# Minibinder variants against a TfoX N-terminal domain protein

The starting design was a 67-residue, three-helix minibinder that rested all three helices against its target, a TfoX N-terminal domain-containing protein from Bacteroidota. All structures and binding outcomes here were computed, not measured.

Target sequence: MKISLLKAFFAKFNSKNYFMAYSTDLADRIRERLSEVAGIEVSEKKMFSGLSFLVNGKMCINVSHDNLMCRYDPDLEEEVSEKNGFLPMMMKGKQLKGYCYVEPAGFQKPDDFEYWIKICLEYNSIAKASKKK

Starting design: KSIKQELREFIDAYEAADDSDRITLTRMFIFFLTQQLSNPQVSKSDKANIRELIVEYYDIYKDLENQ

Co-folded model of the target and the binder:
Amino acid sequence: MKISLLKAFFAKFNSKNYFMAYSTDLADRIRERLSEVAGIEVSEKKMFSGLSFLVNGKMCINVSHDNLMCRYDPDLEEEVSEKNGFLPMMMKGKQLKGYCYVEPAGFQKPDDFEYWIKICLEYNSIAKASKKK
Amino acid sequence: KSIKQELREFIDAYEAADDSDRITLTRMFIFFLTQQLSNPQVSKSDKANIRELIVEYYDIYKDLENQ
């Protein structure tokens, strides 16, 4: 990544009113639910219009504006893609399996919200961080 | 919090992340940039720069996915 170009770009940036808000109600729901999980270390990172929840140093579940942004086991793709509120994460007409957004309709009910939290936590427990050499 | 502070925090997070989490971070950043193209309070000049930046980061994201 060319971080120097990012810095030069934002040094010139004149607009003051970016869309940088995310749902704090959703963030509070996730924070409360993760606090109930024994044996994990949770940290939070604010990212422009979102908030990432890292579990044991690895990104687990995120808020992106008003949506969930989830990582899950790609083997679950058939099941996950049929859930209400599922939005595929696309790259040049190809879906990134194991990544999705979830619109608010997909997590309004407690059981639906729990589904998303559970699959993100399950993937987080088996995902291996790629360590830099 | 200013956009410059947000950028510093994003850069710190990106530099600390593994390749898988860098994919997620890059998608969050592209999404944020894309949101600004629909923001009437972002100037035409800034939108033009944002469009160029989205193309550049889209190429970077593709390189990460192919590893």

The binder's Ile3, Leu7, Phe29 and Phe32 covered a hydrophobic surface that included target Phe10, Tyr18 and Phe48. Binder Thr24, Leu25 and Met28 lay against target Met47, Met59 and Met69, while binder Asp18 and Asp21 formed salt bridges with target Lys58. Each round made substitutions in the working design, meaning the best binder so far.

## 1. Isoleucine in place of Phe31

With this substitution, predicted association was disfavored relative to the starting design. The phenylalanine ring had rested on target His65, whereas the smaller, branched isoleucine met target Tyr101, apparently a poorer trade in this pose. Phe31 stayed.

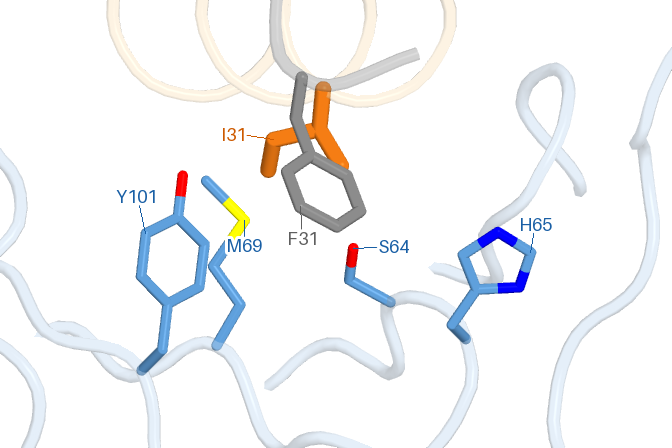
Isoleucine (orange) in place of Phe31 (gray), with target Ser64, His65, Met69 and Tyr101 in blue. Each close-up shows one of several predicted models, with close polar atoms joined by dashes; the description keeps to bonds found in a majority of the models.

## 2. Tyrosine in place of Leu7, threonine in place of Asp19, glycine in place of Phe32

Predicted binding dropped sharply, and the substitutions were discarded. Leu7 had touched target Leu6 and Phe10, Phe32 had covered target Tyr18, Met20 and Phe48, and Asp19 had lacked a regular partner. The variant could not be placed reliably. Glycine removes the ring and tends to destabilize helices, making it a plausible but unproven cause.

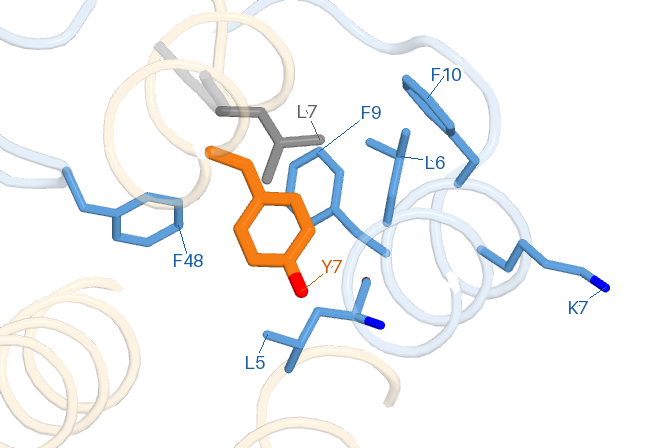
Tyrosine in place of Leu7, with target Leu6, Phe9, Phe10 and Phe48.

## 3. Alanine in place of Thr24, leucine in place of Tyr61

By the model's reckoning, this variant was a far weaker binder than the working design. Thr24 had contacted target Met59 and Met69, and Tyr61 target Met91 and Leu96. Shrinking both may have loosened two patches at once, though no dependable pose emerged to show it.

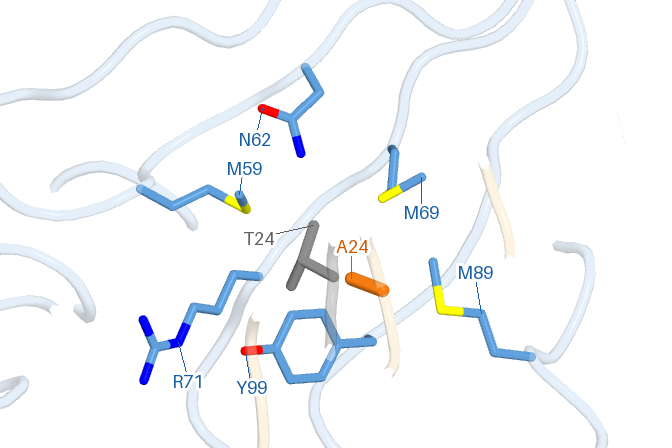
Alanine in place of Thr24, with target Met59, Met69, Met89 and Tyr99.

## 4. Alanine in place of Thr24

For the binder carrying this substitution alone, computed association was disfavored. Alanine kept target Met59 but exchanged Met69 for Tyr99, and nearby contacts rearranged. Threonine's extra bulk and hydroxyl probably fitted better. The milder loss suggested that replacing binder Tyr61 had added to the damage in round 3.

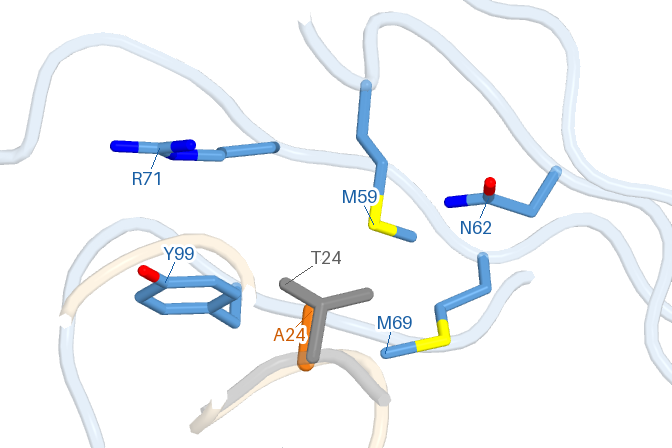
Alanine in place of Thr24, with target Met59, Met69, Arg71 and Tyr99.

## 5. Arginine in place of Leu25

Modelled binding fell steeply. Leucine had nestled against target Met47 and Met59, and the arginine variant found no convincing placement. A long, charged side chain would likely pay heavily for shedding water between these nonpolar methionines.

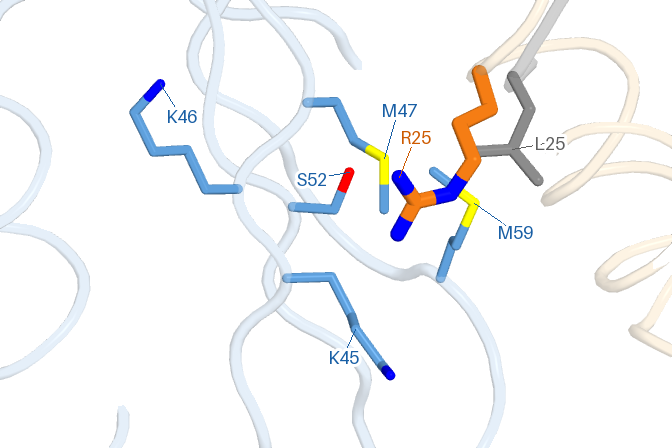
Arginine in place of Leu25, overlaid on the earlier design's pose, with target Lys46, Met47 and Met59.

## 6. Tyrosine in place of Lys1, valine in place of Tyr58

The model rated this variant about as good a binder as the working design, which stayed unchanged. Tyr1 settled on target Met20, which lysine had only grazed, while Val58 retained target Lys92 but lost Met91. The gain and loss may have cancelled, or both may have mattered little.

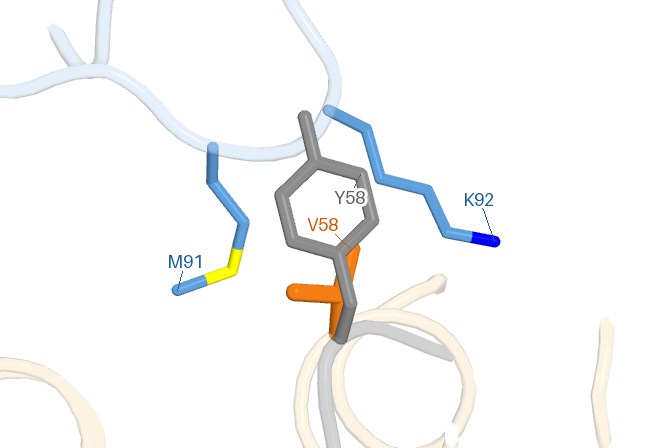
Valine in place of Tyr58, with target Met91 and Lys92.

## 7. Isoleucine in place of Gln35, leucine in place of Gln41, isoleucine in place of Leu53

Predicted association was on par with the working design, and nothing was carried forward. The three positions still touched target Phe19, Asn17 and Phe9, respectively. The glutamines' hydrogen bonds to target Ser49 and Asn17 disappeared, suggesting that they were dispensable, perhaps because water could replace them.

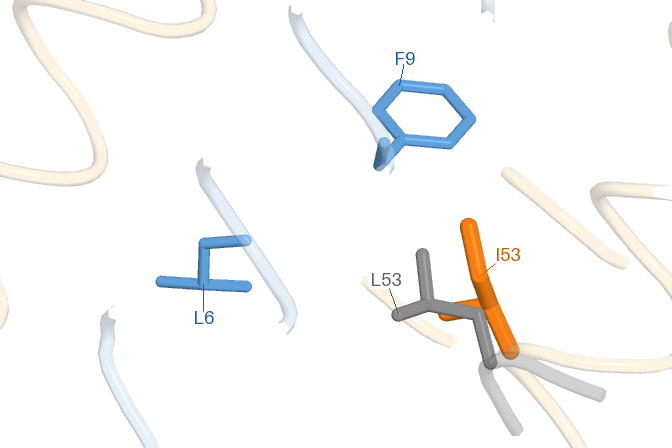
Isoleucine in place of Leu53, with target Leu6 and Phe9.

## 8. Phenylalanine in place of Ile3, valine in place of Leu53

Computed binding stayed level, so neither was kept. Phe3 retained target Phe10, Tyr18 and Phe48, adding Phe13 and a backbone hydrogen bond to Tyr18. Val53 met target Met1, Leu6 and Phe10 as well as Phe9. Other binder residues lost target Met1 and Phe10, so packing seemed mostly redistributed.

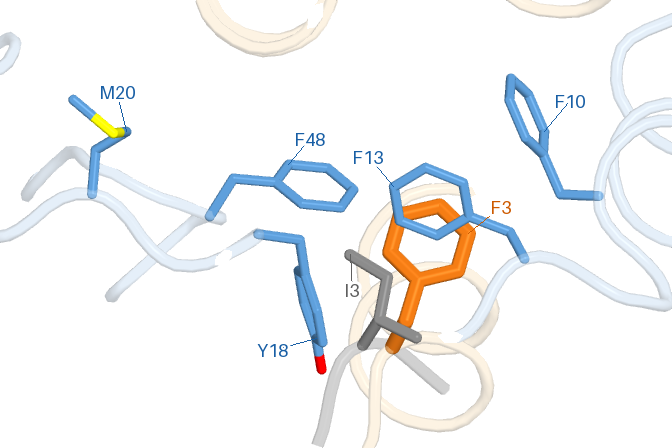
Phenylalanine in place of Ile3, with target Phe10, Phe13, Tyr18 and Phe48.

## 9. Glutamate in place of Ser2

This variant was predicted to be a stronger binder and became the working design. Neither serine nor glutamate held a lasting target contact, so direct contacts did not explain the gain. Elsewhere, binder Tyr14 moved from target Met1 to Ile3, and binder Asn49 reached target Phe13.

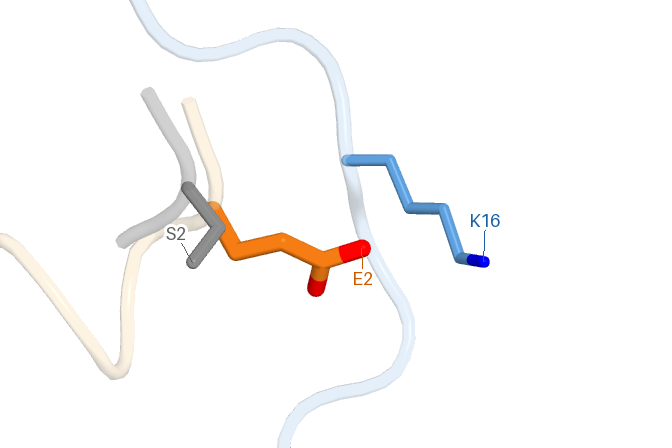
Glutamate in place of Ser2, with target Lys16.

## 10. Aspartate in place of Thr24, histidine in place of Gln35

Modelled association was strongly disfavored relative to the new working design. Thr24 had lain against target Met59 and Met69, and Gln35 had engaged target Phe19 and Ser49. The variant's pose was uncertain. A carboxylate among methionines was a likely liability, although histidine's share was not separated.

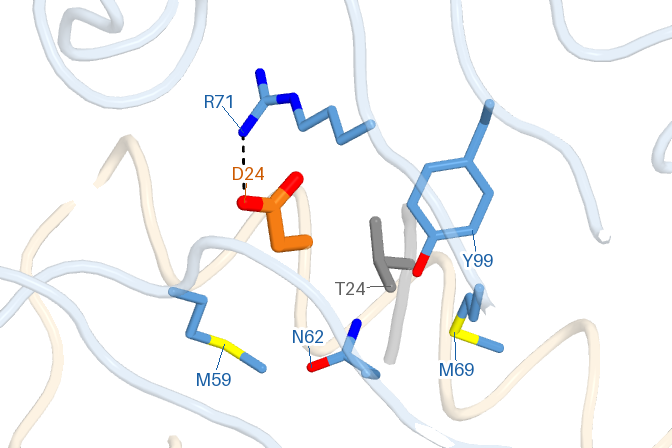
Aspartate in place of Thr24, with target Met59, Met69, Arg71 and Tyr99.

## 11. Methionine in place of Phe32, lysine in place of Gln36

Predicted binding dropped a long way. Where Phe32 had covered target Tyr18, Met20 and Phe48, methionine merely brushed Phe48. Lys36 met target Met20, giving up glutamine's contacts with target Tyr18 and Phe19, including a hydrogen bond to the latter's backbone. The binder shifted, possibly because these neighboring supports went together.

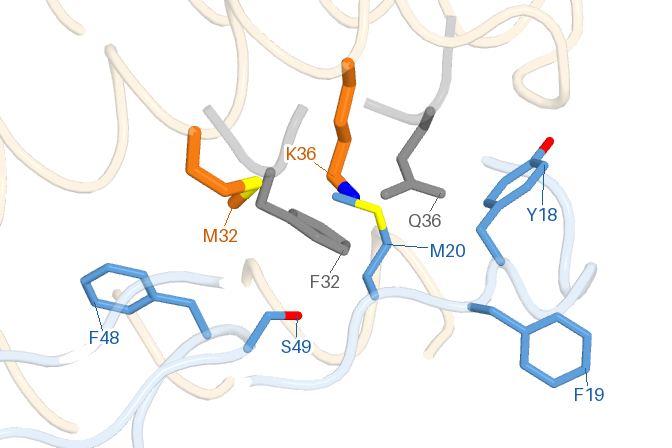
Methionine in place of Phe32 and lysine in place of Gln36, with target Tyr18, Phe19, Met20 and Phe48.

## 12. Serine in place of Glu2, valine in place of Glu9, leucine in place of Tyr57

By the model's reckoning this was a stronger binder, and all three substitutions were carried forward, undoing round 9. The restored Ser2 now touched target Ser15. Val9 gave target Met47 a nonpolar partner where glutamate had hardly reached, while Leu57 largely withdrew from target Ile3 and Leu6.

The pose also moved: binder Ile3 left target Phe10 and Phe48 for Phe13, and binder Lys1 hydrogen-bonded to the backbone of target Lys46. The gain may have come from this reseating, and no single substitution could be credited.

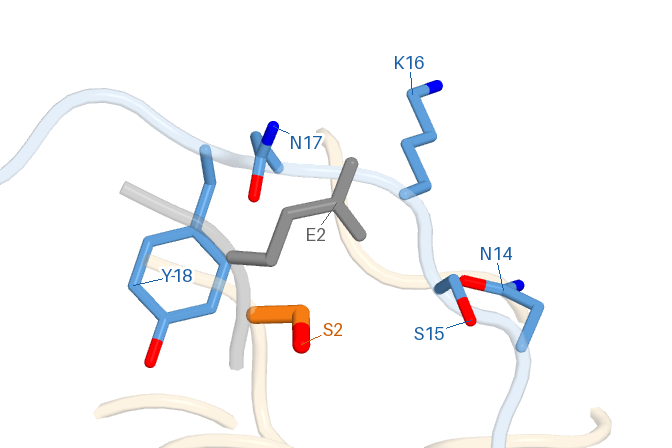
Serine in place of Glu2, with the old binder overlaid on the new pose beside target Ser15, Asn17 and Tyr18.

## 13. Tryptophan in place of Lys1, glutamate in place of Asp18

For this pair, computed association was heavily disfavored. Trp1 kept the backbone pairing with target Tyr18 and lay against Tyr18 and Met20, but lost the bond to target Lys46. Glu18 touched target Ala129 instead of forming aspartate's salt bridge with target Lys58, despite carrying the same charge. Either polar loss could have been responsible.

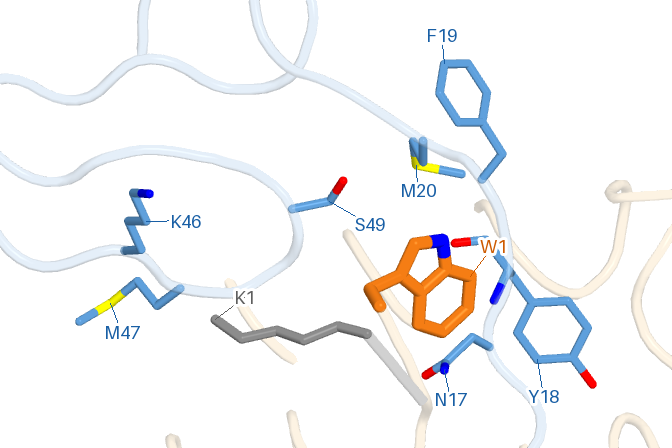
Tryptophan in place of Lys1, with target Tyr18, Met20 and Lys46.

## 14. Tyrosine in place of Leu7

Modelled binding dropped. Tyrosine kept leucine's partners, target Phe9 and Phe10, and added target Leu6 and Phe13, hydrogen-bonding to the Leu6 backbone. However, binder Lys1 and Lys4 lost hydrogen bonds to the backbones of target Lys46 and Phe13. The larger ring apparently made room at its neighbors' expense.

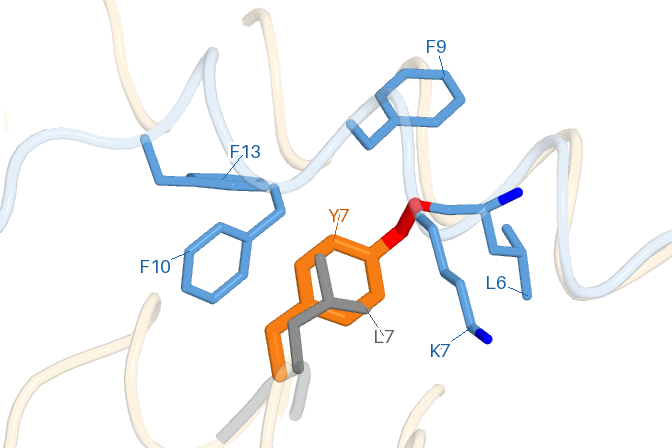
Tyrosine in place of Leu7, with target Leu6, Phe9, Phe10 and Phe13.

## 15. Histidine in place of Asp19, isoleucine in place of Phe31

The model judged this variant a far stronger binder, and it became the working design. Position 31 moved from target Tyr101 to Met89 and Met91, flexible side chains suited to an aliphatic partner. Position 19 had no consistent contact before or after. Since Ile31 had fared worse in round 1, the shifted pose, the histidine or both may have made the difference.

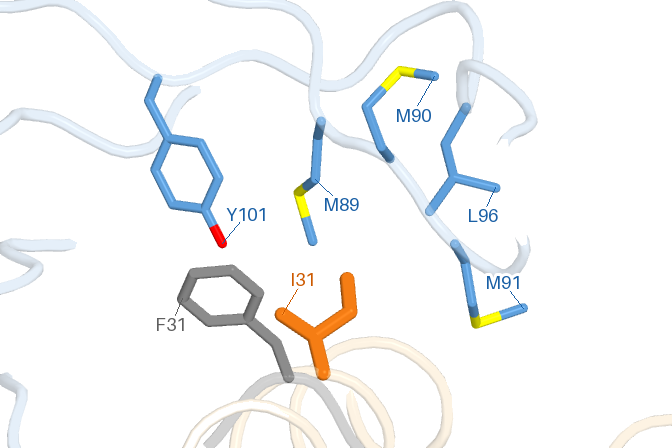
Isoleucine in place of Phe31, with target Met89, Met91 and Tyr101.

## 16. Leucine in place of Phe10

Predicted association was on par with the working design, which kept Phe10. Leucine held target Phe48 but released Ile3 and Leu6, while binder Leu57 gained target Leu6 and other third-helix contacts lapsed. A smaller hydrophobic side chain seemed sufficient here.

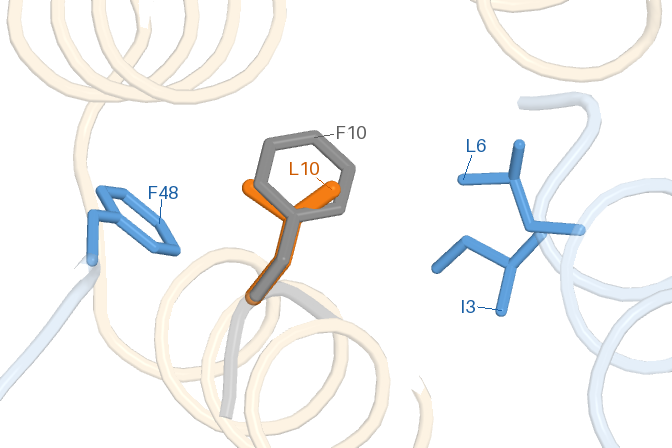
Leucine in place of binder Phe10, with target Ile3, Leu6 and Phe48.

## The resulting design

The best design came from round 15, with a confidently modelled interface and far better predicted binding than the start. It differed from the start by Val9, His19, Ile31 and Leu57.

Final design: KSIKQELRVFIDAYEAADHSDRITLTRMFIIFLTQQLSNPQVSKSDKANIRELIVELYDIYKDLENQ

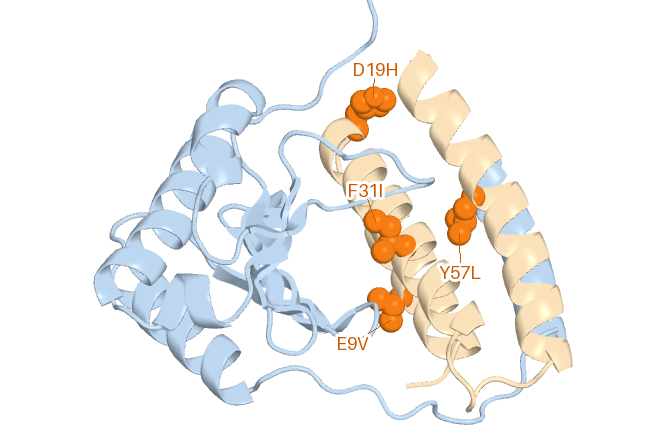
The whole final complex, with the target pale blue, the binder pale orange and side chains differing from the start as orange spheres.

## What the target wants from a binder

The predictions favored nonpolar coverage of two target regions. Binder Ile3, Leu7, Phe10, Ile11 and Leu53 covered the target's aromatic-rich N-terminal stretch, with binder Phe29 and Phe32 on nearby target Phe48. The target's methionines took mostly aliphatic partners: binder Val9, Leu25 and Met28 around target Met47 and Met59, and binder Ile30 and Ile31, joined by Tyr61, around target Met91. Ile31 was favored only alongside His19 in the later pose.

The favored design also had well-placed polar groups. Binder Asp18 paired with target Lys58, binder Lys1 and Lys4 bonded to the target backbone, and binder Thr24 combined packing with a hydrogen bond to target Tyr99.

The predictions argued against arginine at binder position 25, alanine at 24 and tyrosine at 7. Less certainly, because substitutions came together, they disfavored charge at 24, losing the rings at 32 or 61, and replacing Lys1 and Asp18. Overall, they favored hydrophobic side chains sized to fit without displacing neighboring polar contacts.